Student: The target is the FeS assembly SUF system protein from Bacteroidota.

Target sequence: MTTQNTFLQVEEDIIKMLKTVYDPEIPVNIYDLGLIYDVDVQDNGKVLITMTLTAPNCPAADFIFEDVKMRVEAVKAVKECEIKLTFEPEWHRDMMSEEAKLELGFL

Starting nanobody, numbered sequentially along the chain: QLQLVETGGGLVKPGGSLRLSCVVSGFTVNDYLMAWVRQAPGKELEWVSSISRGGISIYYEDSVKGRFTISTDNAKNTLYLQMSSLKPEDTAVYYCARGLIGKRFAGLDHWGQGTQVTVSS

All structures and effects on binding here are computed by a model rather than measured.

What does the binder mutation I56L do?

Tutor: I56L is predicted to bind worse, so the starting sequence remains the working design. I56, in CDR2, rests against the target's Y37 and T50. The mutant has no reliable modelled pose, so its contacts are unknown. Leucine is similarly hydrophobic but branches farther from the backbone, which suggests that shape matters here.

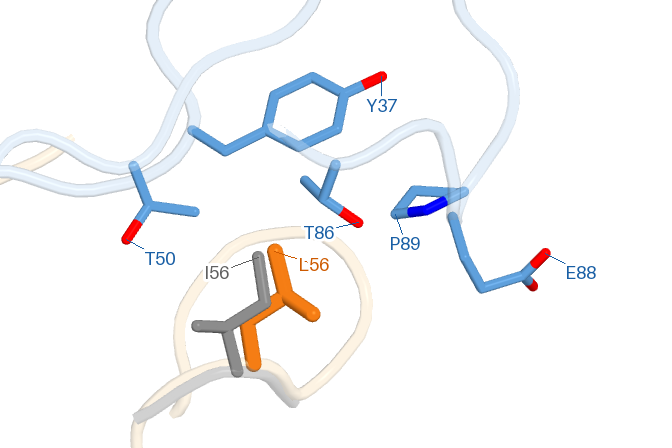
I56L near target Y37, T50, T86, E88 and P89, with the old side chain gray, the new one orange and target residues blue. Throughout, dashed lines are the polar contacts of just the one model drawn; only those that persist from model to model count as bonds in the text.

Student: What about I56R at the same position?

Tutor: I56R is strongly disfavored by the calculation and is dropped. Again the binder cannot be placed with confidence. A long, charged side chain is probably a poor substitute for compact hydrophobic packing against target Y37 and T50.

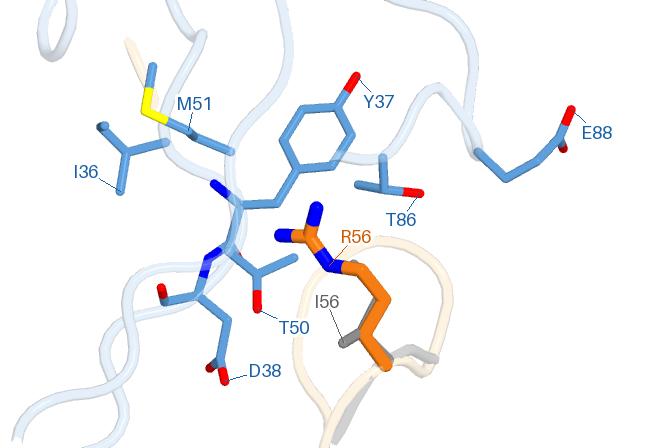
I56R laid onto the earlier design's pose, near target Y37, D38, T50 and E88.

Student: How does D31Y fare in CDR1?

Tutor: Predicted affinity is much higher with D31Y, and this mutant becomes the working design. The aspartate hydrogen-bonds to target H92 and lies against H92 and M95. Tyrosine gives up that bond but spreads across H92, D94 and M95, while binder R53 loses its hydrogen bond to the backbone of target G34. The broad ring plausibly covers this patch better, and it also removes a negative charge near the acidic D94.

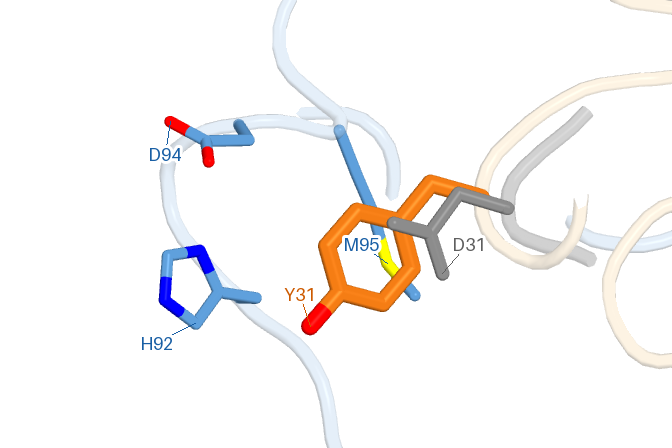
D31Y beside target H92, D94 and M95.

Student: And a tyrosine in CDR3, with I101Y?

Tutor: I101Y is predicted to impair binding, so isoleucine stays. It sits against the target's Y31, I36 and V39. The new tyrosine reaches target E11 and I15 and hydrogen-bonds to E11 and the V39 backbone, but it leaves I36, and binder R104 comes away from target L8. The ring may be too bulky for this site, whatever bonds it adds.

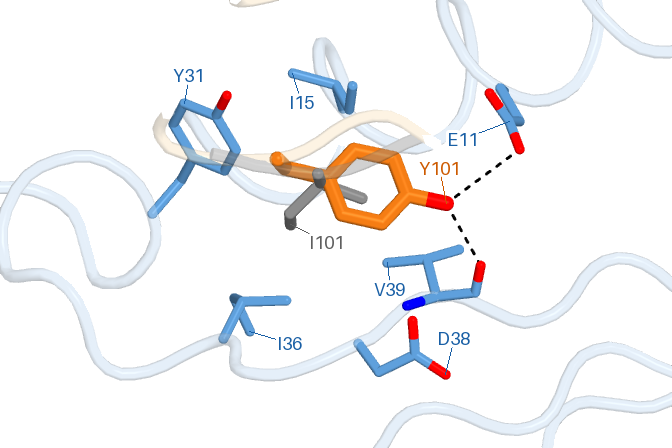
I101Y among target E11, I15, Y31, I36 and V39.

Student: What happens with R53N in CDR2?

Tutor: The R53N mutant is predicted to bind far worse and is set aside. Arginine hydrogen-bonds to the backbone of target I36 and M95 while leaning on Y37. Asparagine touches Y37 and P89 but makes neither bond, and neighboring CDR2 contacts shift. It is probably too short to reach those backbone groups.

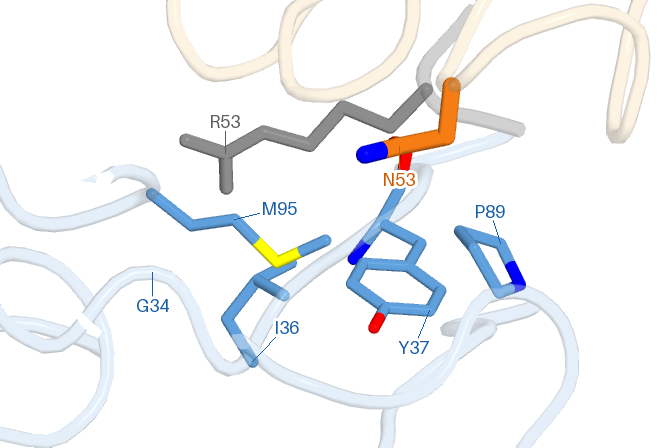
R53N with target G34, I36, Y37, P89 and M95.

Student: What does G102S do in CDR3?

Tutor: G102S is predicted to improve binding and joins D31Y in the working design. Glycine only grazes target E11, whereas serine hydrogen-bonds to it. Binder K103 also gains a salt bridge to E11, and binder I56 gains contact with target D38. A small hydroxyl suits a carboxylate partner and may help position the neighboring lysine.

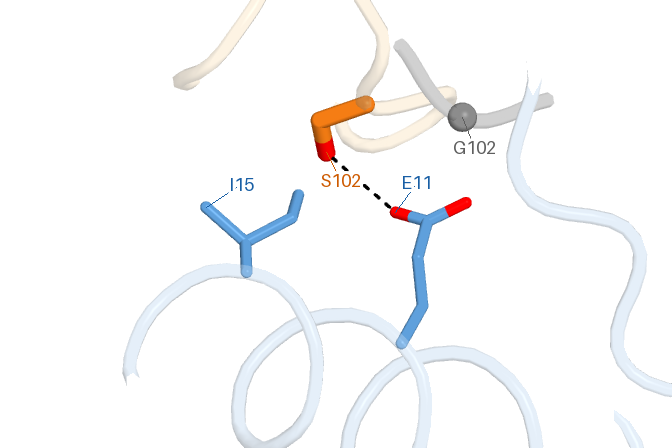
G102S beside target E11 and I15.

Student: How about N30I in CDR1?

Tutor: N30I is predicted to be harmless but brings no real gain, so N30 stays. Either side chain only brushes target P89. With so little contact, exchanging a polar group for a hydrophobic one seems to matter little.

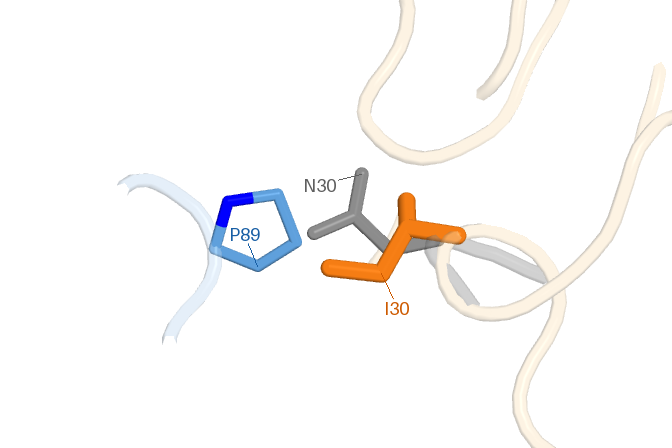
N30I near target P89.

Student: Back at position 53, what does R53G do?

Tutor: Predicted affinity is far lower with R53G, and the working design keeps arginine. Glycine removes the side chain that meets target Y37 and bonds to the I36 and M95 backbone. That loss is the likely cause, though there is no trustworthy mutant pose to confirm it.

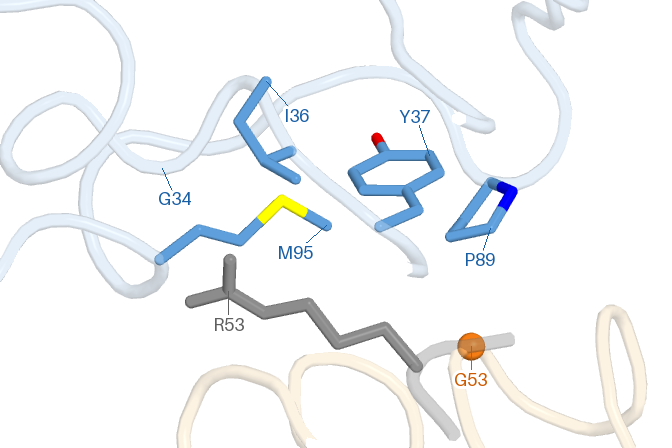
R53G near target G34, I36, Y37, P89 and M95.

Student: What if position 102 takes a positive charge, with S102K?

Tutor: The calculation disfavors S102K, so serine is retained. Lysine settles against target I15 instead of bonding to E11, and the backbone of binder K103 loses its own hydrogen bond to E11. A nearby opposite charge does not guarantee a salt bridge, and lysine may simply overshoot the partner that serine reaches.

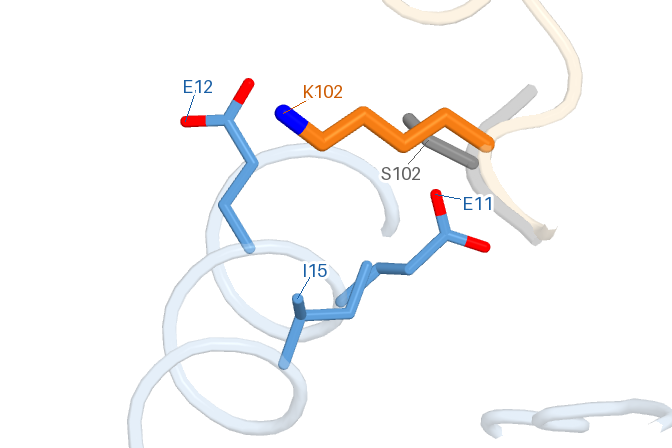
S102K with target E11, E12 and I15.

Student: What is the effect of S57P in CDR2?

Tutor: S57P is predicted to be harmful and is not kept. Serine hydrogen-bonds to target D38, while proline can only rest against it. Binder S52 and K103 pick up polar contacts with D38, but binder I56 loses its packing against both D38 and T50. Proline's rigid ring may disturb the loop as well as removing a hydrogen-bond donor.

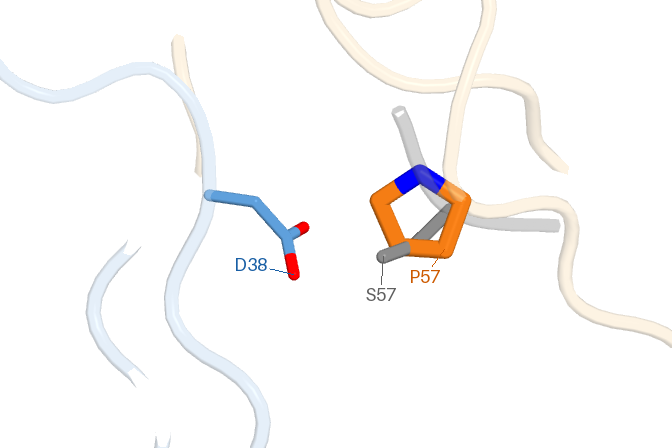
S57P beside target D38.

Student: And G54F in the same loop?

Tutor: G54F is predicted to bind worse, leaving the working design unchanged. Glycine hardly reaches target P89, whereas phenylalanine presses against P89 and Y37. Other contacts appear, including binder W47 with target Q4, but binder Y31 and Y32 lose hold of target D94, and binder R53 leaves Y37. The ring seems to make room for itself at the expense of more useful interactions.

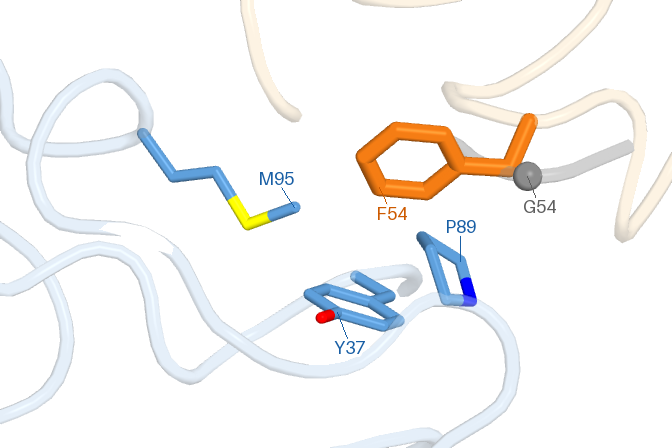
G54F with target Y37, P89 and M95.

Student: How does I56P compare?

Tutor: Predicted affinity is lower with I56P, so it is dropped. In the working design, isoleucine lies against target D38 and T50, while proline holds no consistent contact with the target. Together with the leucine and arginine mutants, this suggests that the site prefers isoleucine's particular shape and reach.

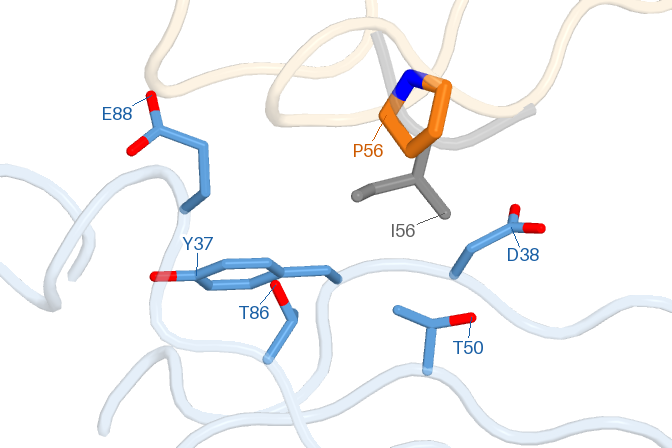
I56P near target Y37, D38, T50, T86 and E88.

Student: What does K103L do in CDR3?

Tutor: K103L is predicted to impair binding severely, and lysine stays. Leucine preserves the backbone hydrogen bond to target E11 but cannot form the salt bridge. Binder R53 regains its bond to the backbone of target G34, apparently without making up the loss. The charge pair with E11 therefore looks important.

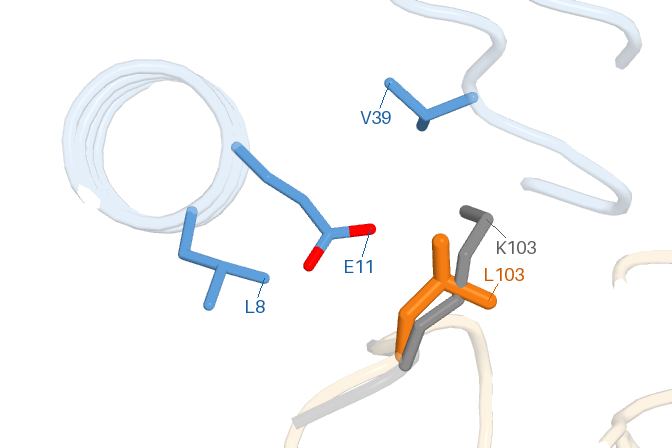
K103L with target L8, E11 and V39.

Student: What about reversing a charge with R53E?

Tutor: The calculation strongly disfavors R53E, so it is not carried forward. No dependable pose emerges, but chemistry offers a likely reason. Arginine can donate hydrogen bonds to the backbone carbonyls of target I36 and M95, and a charged glutamate cannot. Asparagine lacks the reach and glycine the side chain, so this position seems to need both length and donor groups.

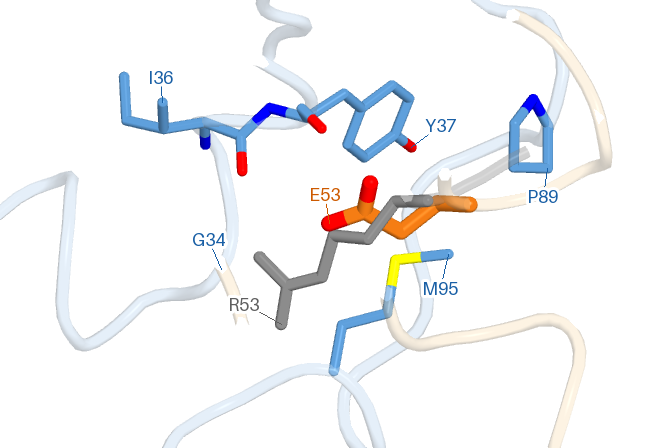
R53E near target G34, I36, Y37, P89 and M95.

Student: How does I101V fare?

Tutor: I101V is predicted to be helpful and enters the working design alongside D31Y and G102S. Here isoleucine contacts the target's I15, Y31, I36, Y37 and V39. Valine keeps Y31, I36 and V39, gives up I15 and Y37, and adds D38, while binder R53 gains packing against target M95. Given the tyrosine result, a smaller hydrophobic side chain may let the loop seat more comfortably.

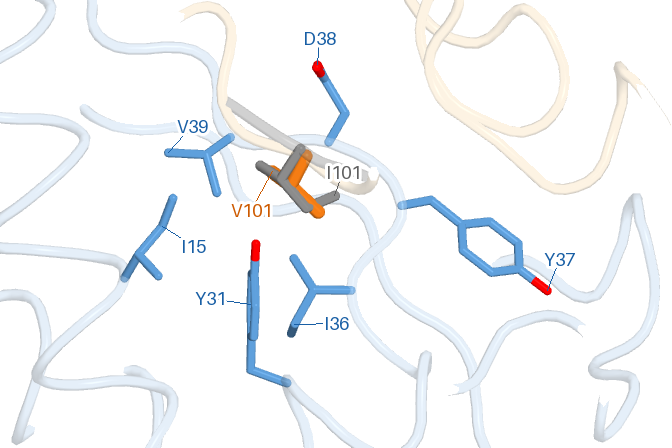
I101V among target I15, Y31, I36, Y37, D38 and V39.

Student: What happens with G54S?

Tutor: The G54S mutant has lower predicted affinity, so glycine remains. Serine makes fuller contact with target P89, and binder R53 gains a bond to the target's G34 backbone. However, R53 loses its packing against target M95, and binder I56 loses target D38. Since both a small and a large side chain are disfavored, the loop may need glycine's minimal size or backbone freedom.

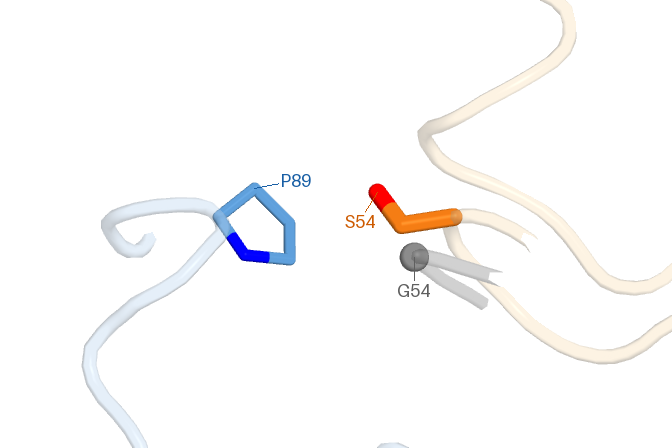
G54S beside target P89.

Student: What does K103L do now that valine is at 101?

Tutor: K103L is again predicted to bind worse, though by less than before, and is not kept. Lysine now hydrogen-bonds to the backbone of target V39, in addition to its salt bridge and backbone hydrogen bond with E11. Leucine trades all of these for packing against E11 and I15. Binder R53 also loses packing with target M95, as does binder V101 with target D38. Hydrophobic contact seems a poor replacement for lysine's polar bonds, but the contacts do not explain the smaller penalty.

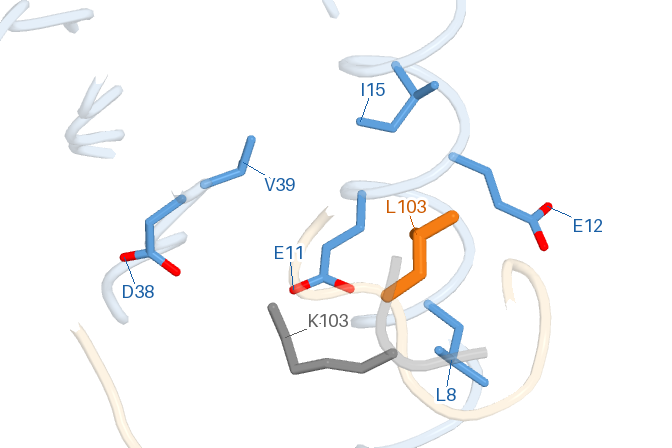
K103L with target L8, E11, E12, I15, D38 and V39.

Student: And Y31E in the binder's CDR1?

Tutor: Y31E is predicted to be very harmful, so tyrosine stays. Glutamate behaves like the original aspartate, bonding to target H92 and touching H92 and M95 without covering D94. Binder I56 and Y59 also lose packing against target D38, and binder K103 loses its bond to target V39. Both acids fare much worse than tyrosine in the predictions, which suggests that this patch prefers a broad, uncharged ring.

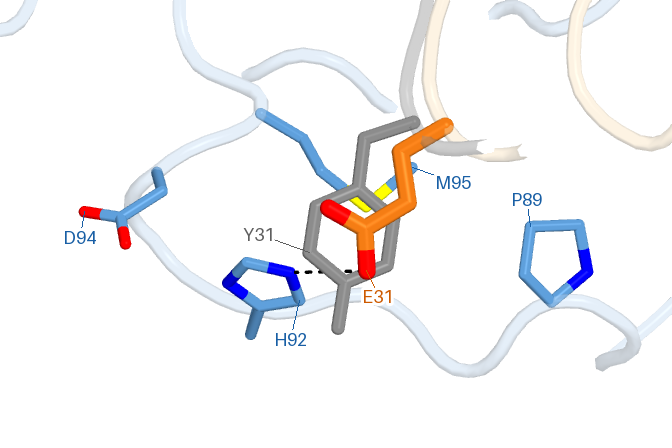
Binder Y31E near target P89, H92, D94 and M95.

Student: Which design comes out best overall?

Tutor: The D31Y/I101V/G102S mutant does. It is predicted to bind far better than the starting nanobody, and its interface is modelled with confidence.

Its sequence is: QLQLVETGGGLVKPGGSLRLSCVVSGFTVNYYLMAWVRQAPGKELEWVSSISRGGISIYYEDSVKGRFTISTDNAKNTLYLQMSSLKPEDTAVYYCARGLVSKRFAGLDHWGQGTQVTVSS

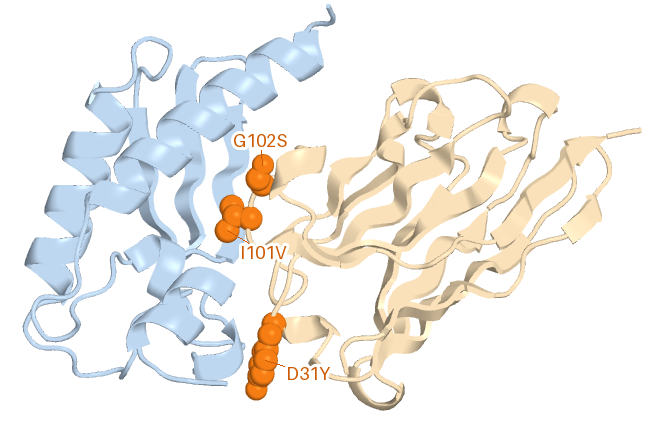
The whole final complex, with the target pale blue, the binder pale orange and the D31Y/I101V/G102S side chains as orange spheres.

Student: What does this target want from a binder?

Tutor: In CDR1, the predictions favor an aromatic ring at binder position 31, lying across target H92, D94 and M95. Position 30 sits at the edge and accepts either asparagine or isoleucine.

In CDR2, they favor arginine at 53 to reach the backbone of target I36 and M95, glycine at 54, isoleucine at 56 against target Y37, D38 and T50, and serine at 57 to hydrogen-bond to D38.

In CDR3, they favor a compact hydrophobic valine at 101 against the target's Y31, I36 and V39, followed by serine at 102 and lysine at 103, both engaging target E11. Binder Y32, S52, Y59, L100 and R104 also contact the target in the model, but no mutant tests their importance.

The predictions argue most strongly against replacing R53, putting an acid at 31 or arginine at 56, and removing the charge at 103. They also disfavor leucine at 56, proline at 56 or 57, a side chain at 54, and long or bulky residues at 101 or 102. They favor side chains whose size and chemistry fit their own site while leaving the key neighboring contacts in place.